Design review of a minibinder against a DNA circulation N-terminal domain-containing protein

The target is a DNA circulation N-terminal domain-containing protein from Bacillota.

Target sequence: MDKLKYKTFVWPHNPTVYKEEYLREPQYYKGDDGEYYFDAMGDEKLTITGTGAFFGDDAFTQFKKLAKLFQETTPGNLEHPVWGIRYCYLTGLEMTQEPKDNYVSYRFTFTGAQTNGVVPR

Starting binder sequence: GKFSLKLTRKDGKITMSLMSDDDDGEYDKDLSELLEAIASSSDSDDEDLMDEALEAWAEAYKFSKKEKKVLRNILEVARENRAPRNQ

Here is the predicted structure of the unmutated complex.
């Protein structure tokens, strides 16, 4: 369990940048004592971004596998070796390639999915 | 040059953009027009159209063999990620 995995895709080398960003819009109310209290209402918005590269003769093939998962409209498990498992949609995917290089640079974006207690079948 | 393909899912819709590092932007316009034609096509057998356009561009803009391969790879991904047909 030392590789990032999303659904059936396992990264051959982990991204060089991986960021999880949790955002909750704060709401405040004034209590009977006159003090303001933080009240977080609604779901947290989770955005996960990462960058890296695929290397070697199969670099584009590796990116294509990830791009095929982008076609899927269903959420899945993003399994990080340190941060654990997140249930998310793959919502952004970017590649960059220079013609002289035998690698493909990538950027991905995952958006957290809200679980309603039913696992898609 | 350097070529980039960006895929974004928004409101259940896939959008695609293709960019190069050419500051003039002339290649970007031609590439964007081809990308949009592929994205709006309902024909599942449009691979020949893609190959024909790429060969014409490679000749017109003097793309190297490696540049042509990179662009073909990018367009293949774009074709596979266009909006579903008859769903």
């Amino acid at each position: 369990m030392d590789k990032l995995k999303y659904k059936t895709f396992v990264w051959p080398h982990n991204p060089t940048v991986y960021k999880e960003e949790y955002l909750r819009e704060p709401q405040y109310y004034k209590g009977d004592d006159g003090e303001y209290y933080f009240d977080a209402m609604g779901d947290e918005k989770l955005t996960i971004t990462g960058t890296g590269a695929f290397f070697g003769d199969d670099a584009f093939t590796q990116f294509k596998k990830l791009a095929k998962l982008f076609q899927e409209t269903t959420p899945g498990n993003l399994e990080h070796p340190v941060w654990g498992i997140r249930y998310c949609y793959l919502t952004g995917l970017e590649m960059t390639q220079e013609p002289k290089d035998n690698y493909v640079s990538y950027r991905f974006t995952f958006t957290g999915a809200q679980t309603n207690g039913v696992v898609p079948r | 040059g350097k070529f980039s393909l960006k895929l974004t899912r928004k409101d259940g819709k896939i959008t695609m953009s293709l960019m190069s590092d050419d500051d003039d932007g002339e290649y970007d316009k031609d590439l964007s027009e081809l990308l949009e034609a592929i994205a709006s096509s309902s024909d599942s057998d449009d691979e020949d159209l893609m190959d024909e356009a790429l060969e014409a561009w490679a000749e017109a803009y003097k793309f190297s063999k490696k540049e042509k391969k990179v662009l073909r790879n990018i367009l293949e991904v774009a074709r596979e990620n266009r909006a579903p047909r008859n769903q």

Every structure and binding outcome here is a computed prediction, not a measurement.

1. If N73I is made in the starting design, binding to the target is likely to be far poorer. Binder N73, in the third helix, rests against target F60, whereas the variant has no reliable bound arrangement. A hydrophobic side chain might seem a natural partner for that ring, and the contacts do not explain the loss. The starting design remains the current lead.

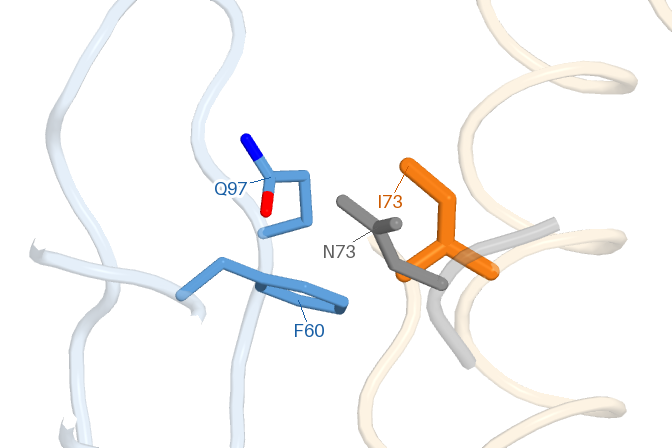
N73I near target F60 and Q97, with the old side chain in gray, the new one in orange and target residues in blue. Each close-up shows one of several predicted models, with close polar atoms joined by dashes; the text counts only contacts that most of the models share.

2. The I14S variant, built from the current lead, is predicted to be neither stronger nor weaker. Binder I14, in the second strand, lies against target F70, which the small serine only grazes. Binder R9 meanwhile gains a hydrogen bond to the backbone of target L90. Either the lost packing matters little or the new bond offsets it. The substitution is not kept.

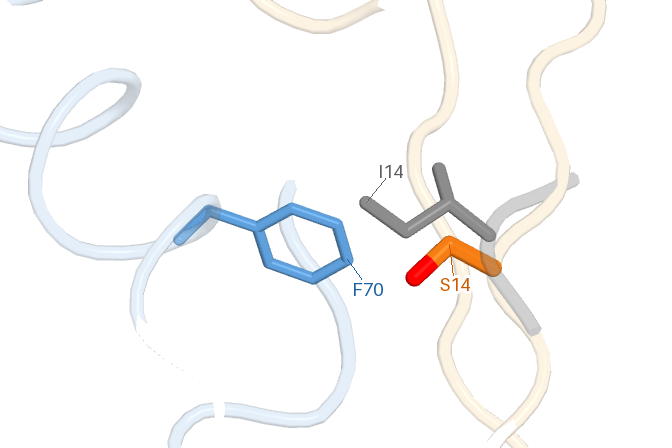
I14S beside target F70.

3. Relative to the current lead, F3I, S4Q and L5H together give a poorer predicted binder. All three sit in the first strand, where binder F3 and L5 form backbone hydrogen bonds with target Q97 and M95, and binder S4 packs against and hydrogen bonds to target T96. The variant cannot be placed with confidence. Strand pairing may be disturbed, but no single substitution can be blamed, and none is kept.

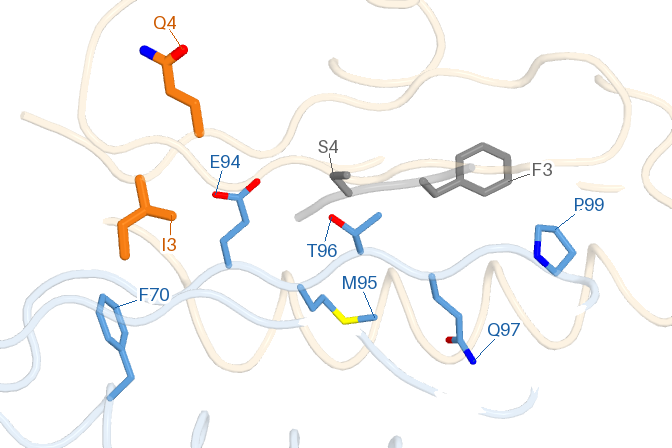
F3I and S4Q, with the variant overlaid on the earlier pose near target E94, M95, T96 and Q97.

4. If L5R, K6F and L7Y are made, binding is likely to be far poorer. In the lead, binder L5 pairs with the backbone of target M95, and binder K6 lies against target E94. Binder L7 pairs with target L93 and packs against it and F70. No dependable complex emerges for the variant. A charge and two bulky rings may be too much for this closely paired strand, and the lead is unchanged.

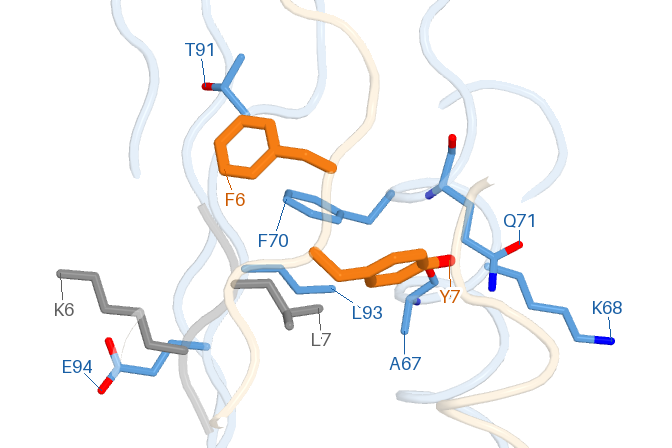
L7Y and K6F, with the variant superposed on the earlier pose near target A67, F70, L93 and E94.

5. The variant with G1W, K2N, L5M and N73M is the weaker predicted binder compared with the current lead. At the binder's N-terminus, G1 only brushes target Q97, E98 and P99, while K2 contacts target T96 and forms a salt bridge with E98. Neutral asparagine cannot supply that charge pair. The other substitutions alter the binder residues next to target M95 and F60. With the binding mode uncertain, the cause is unresolved, and all four are dropped.

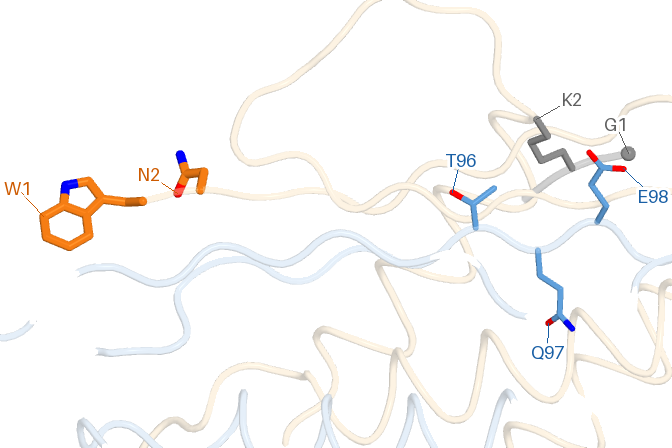
K2N and G1W, with the variant overlaid on the earlier pose near target T96, Q97 and E98.

6. Relative to the current lead, R9Y, L54V, K62G and V77L lower the predicted affinity. Binder R9 pairs with the backbone of target T91, hydrogen bonds to that of F70, and lies against F70, T73 and T91. Binder V77 contacts target F60 and F63. Binder L54, in the second helix, and K62, in a loop, make no lasting target contact, so any effect there is probably indirect. The variant has no trustworthy placement and is set aside.

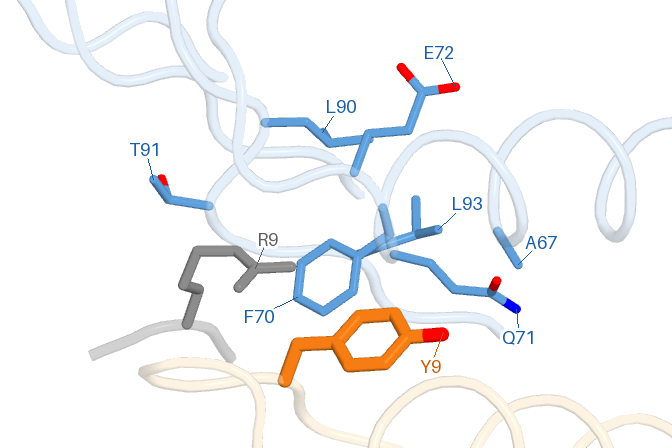
R9Y, with the variant superposed on the earlier pose near target F70, Q71, L90 and T91.

7. If V70I is made, binding is likely to be better. Binder V70, in the third helix, packs against target Q97 and P99. Isoleucine keeps both contacts and also reaches E98, so its extra carbon plausibly fills space along this stretch of the target. The salt bridge between binder K2 and target E98 disappears, suggesting that it is dispensable. This variant becomes the current lead.

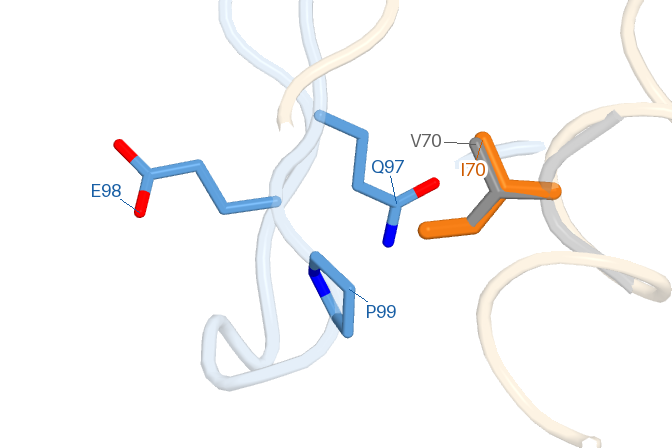
V70I beside target Q97, E98 and P99.

8. The S4T variant, built from the current lead, is predicted to bind far more weakly. Threonine preserves the hydrogen bond from binder position 4 to target T96, while binder E67, in the third helix, loses contact with target P99. The added methyl group may shift how the binder sits, but these small contact changes hardly account for so large a drop. Serine stays.

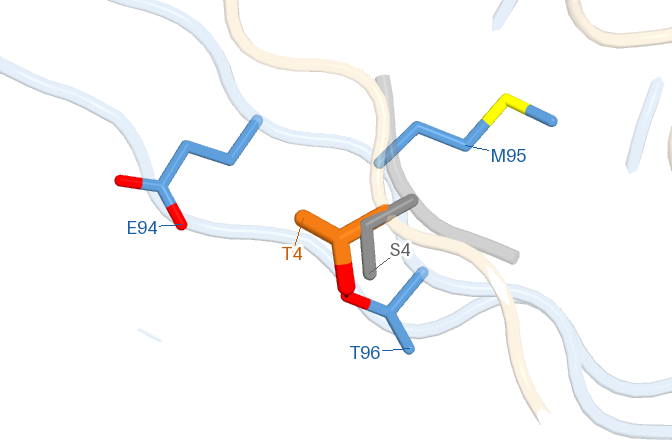
S4T beside target E94, M95 and T96.

9. Relative to the current lead, T8K makes the binder a poorer predicted partner for the target. Binder T8 only skims target F70 and T91, and lysine holds no persistent contact. Its neighbors also lose packing: binder K6 with target E94, and binder R9 with target F70 and T91. Threonine favors strand conformations, so it may help keep those neighbors in position. T8 is retained.

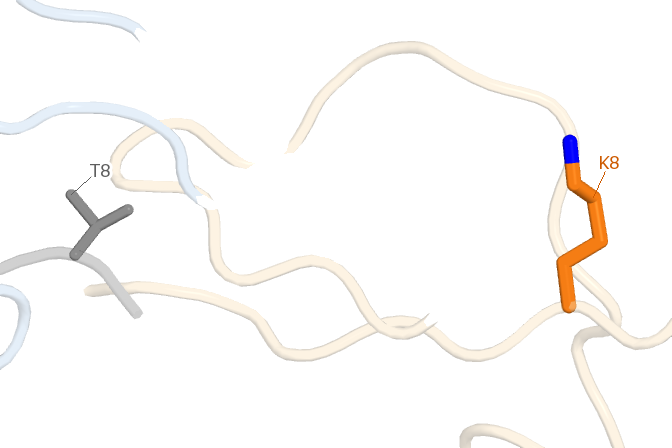
T8K, with the old binder overlaid on the new pose and no target residue close enough to draw.

10. If F3A, L7I, K10A and E80S are made, binding is likely to be far poorer. The binder adopts a different pose, in which A3 lies against target F70 instead of pairing with Q97. Binder I7 loses the hold that leucine has on target F70 and L93, and position 10 has no stable contact either way. Binder S80 merely grazes target Q71, giving up glutamate's hydrogen bond there and its salt bridge with target K64. Lost strand pairing and charge pairing could both contribute. Nothing is carried forward.

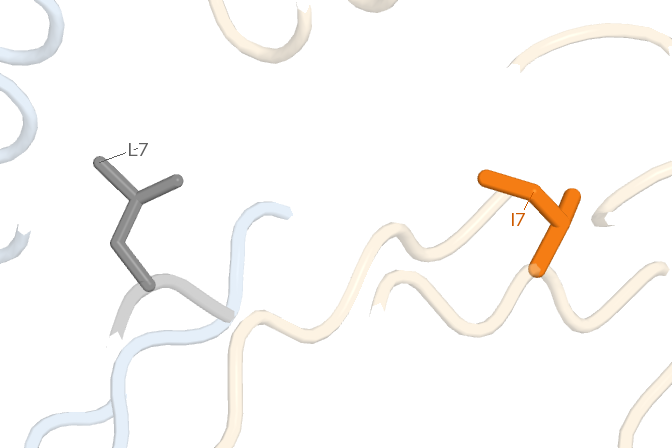
L7I, with the old binder overlaid on the new pose and no target residue within drawing range.

11. The variant with F3I, R9Y and V77I is predicted to be a far weaker binder than the current lead. Binder I3 and Y9 keep the backbone pairing with target Q97 and T91. Y9 lies against target F70, T73 and T91 but lacks arginine's hydrogen bonds to the F70 and Q71 backbone. Binder I77 adds target A67 to its F60 and F63 contacts. Elsewhere, binder I14 gains target T73 and binder I70 loses target E98. These exchanges do not single out a cause, and the lead stands.

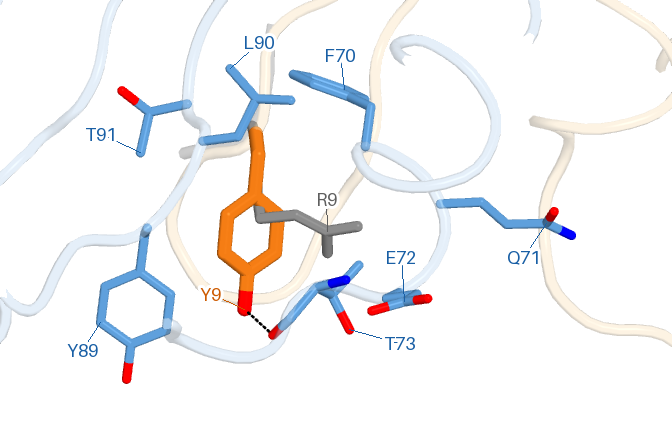
R9Y beside target F70, Q71, T73 and T91.

12. Relative to the current lead, S4Y, L5Y and K66A weaken predicted binding. The pose changes, and neither tyrosine keeps a sustained contact, so the hydrogen bonds to target T96 and M95 are gone. Binder A66, in the third helix, still meets target P99 as lysine does. The lost contacts point toward the strand substitutions, though none is tested alone. The variant is discarded.

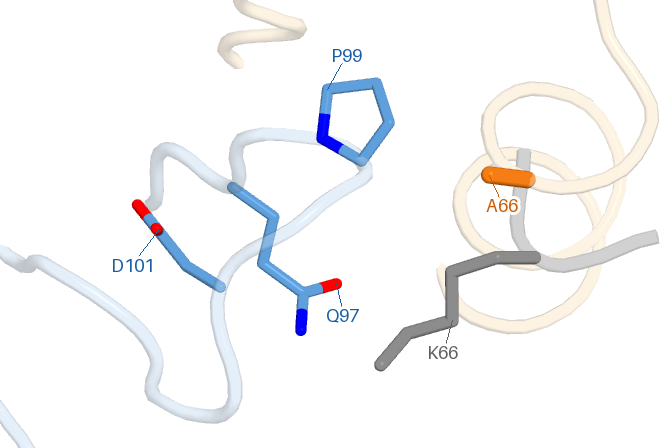
K66A near target Q97, P99 and D101.

13. If L5F, K6S, L7M and P84A are made, binding is likely to be better. Binder F5 keeps the backbone pairing with target M95 and now packs against M95 and F63. Binder M7 retains leucine's contacts with target F70 and L93 and extends to A67, while binder S6 still meets target E94. Binder A84, in the third helix, touches target Q71, where proline has no steady contact. Binder E80 gains a salt bridge with target K68 but loses its hydrogen bond to Q71. Binder I70 and V77 lose target E98 and F63, respectively. Fuller hydrophobic packing between the target's strand and helix is a plausible reason for the gain, although the credit cannot be divided. All four substitutions enter the current lead.

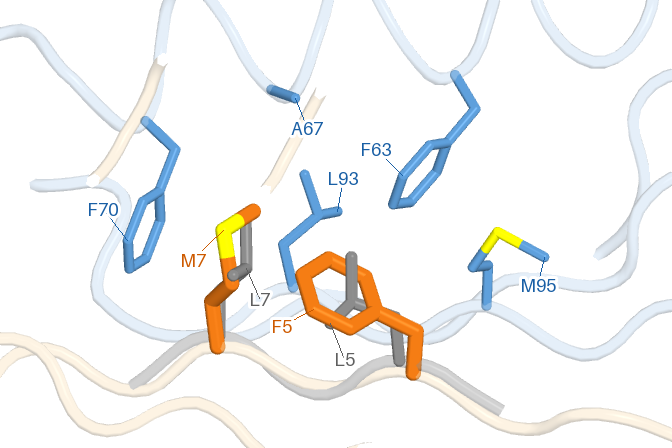
L7M and L5F among target F63, A67, F70, L93 and M95.

14. The variant with K2R, I14Y, E76M and V77N is expected to bind far more weakly than the current lead. In the lead, binder K2 contacts target T96 and E98, binder I14 contacts target F70, binder E76 brushes target K64, and binder V77 rests on target F60. The variant's position on the target is uncertain. Polar asparagine may suit the F60 ring poorly, or tyrosine may crowd F70, but neither effect is isolated. The lead is unchanged.

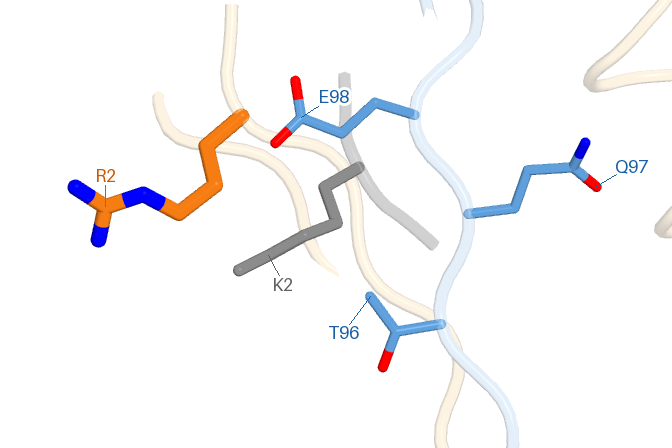
K2R, with the variant overlaid on the earlier pose near target T96, Q97 and E98.

15. Relative to the current lead, F3I alone makes a poorer predicted binder. Both side chains allow the backbone hydrogen bond to target Q97, so the contacts offer no explanation. The ring may support the binder's own structure. F3I could therefore also contribute to the losses in variants 3 and 11, and F3 stays.

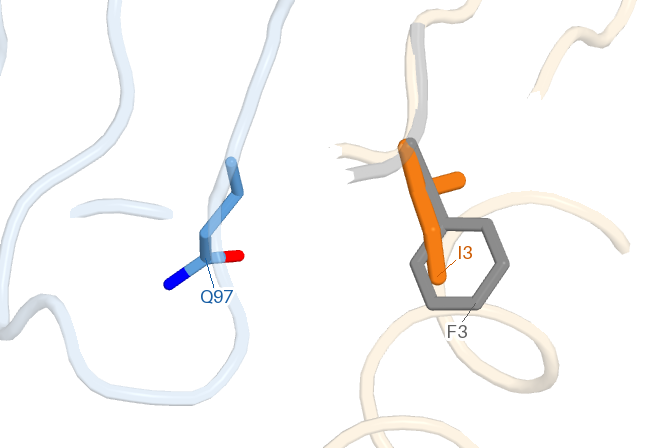
F3I beside target Q97.

16. If K2R, R9Y and I14L are made, binding is likely to be better. Binder R2 keeps the contacts with target T96 and E98, and binder L14 stays against target F70. Binder Y9 keeps its F70 contact and backbone pairing with target T91, but gives up packing on T91 and arginine's hydrogen bonds to the F70 and Q71 backbone. Binder R85 now bonds to the target F70 backbone, perhaps compensating, while binder S4 loses its bond to target T96. K2R and R9Y also occur in weaker predicted variants, so the gain belongs to this combination in this background. All three are kept.

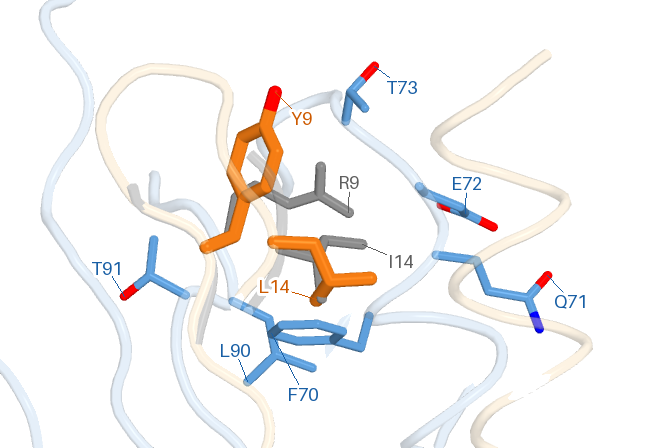
R9Y and I14L near target F70, Q71, T73 and T91.

Variant 16 is the best design overall. It carries K2R, L5F, K6S, L7M, R9Y, I14L, V70I and P84A, has a confidently modelled interface, and is predicted to bind far better than the starting design.

Final binder sequence: GRFSFSMTYKDGKLTMSLMSDDDDGEYDKDLSELLEAIASSSDSDDEDLMDEALEAWAEAYKFSKKEKKILRNILEVARENRAARNQ

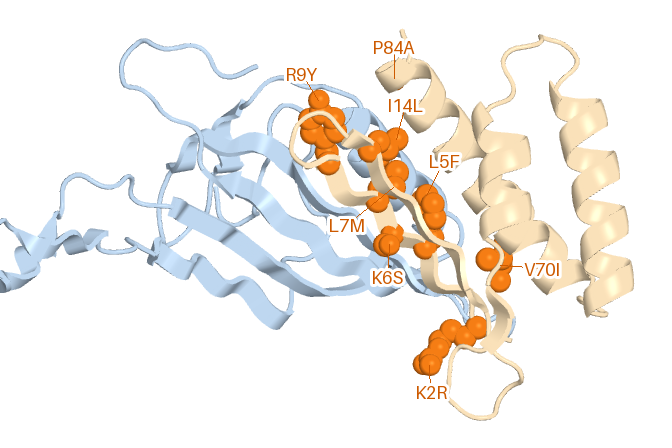
The whole final complex, with the target in pale blue, the binder in pale orange and side chains that differ from the start as orange spheres.

The predictions favor a binder that pairs a strand with the target's strand and lays a helix beside it. Binder positions 3, 5, 7 and 9 carry the backbone hydrogen bonds to target Q97, M95, L93 and T91. Phenylalanine is preferred over isoleucine at 3. Phenylalanine at 5 and methionine at 7, introduced together, cover the hydrophobic patch of target F63, A67, F70, L93 and M95. Binder Y9 and L14 also meet target F70, although position 14 tolerates serine in the starting background.

Along the binder's helix, the predictions favor isoleucine at 70 against target Q97 and P99, the only gain traced to a single substitution. The best design also keeps N73 and V77 against target F60, hydrophobic I74 against target M95, and acidic E80 between target K64 and K68. Binder N81 and A84 meet target Q71, and binder R85 bonds to the target F70 backbone.

The substitutions to avoid are N73I, S4T, T8K and F3I, each of which lowers predicted binding on its own. Polar or charged residues at binder position 5, and any replacement of V77, appear only in weaker predicted combinations, so they warrant caution without being individually ruled out.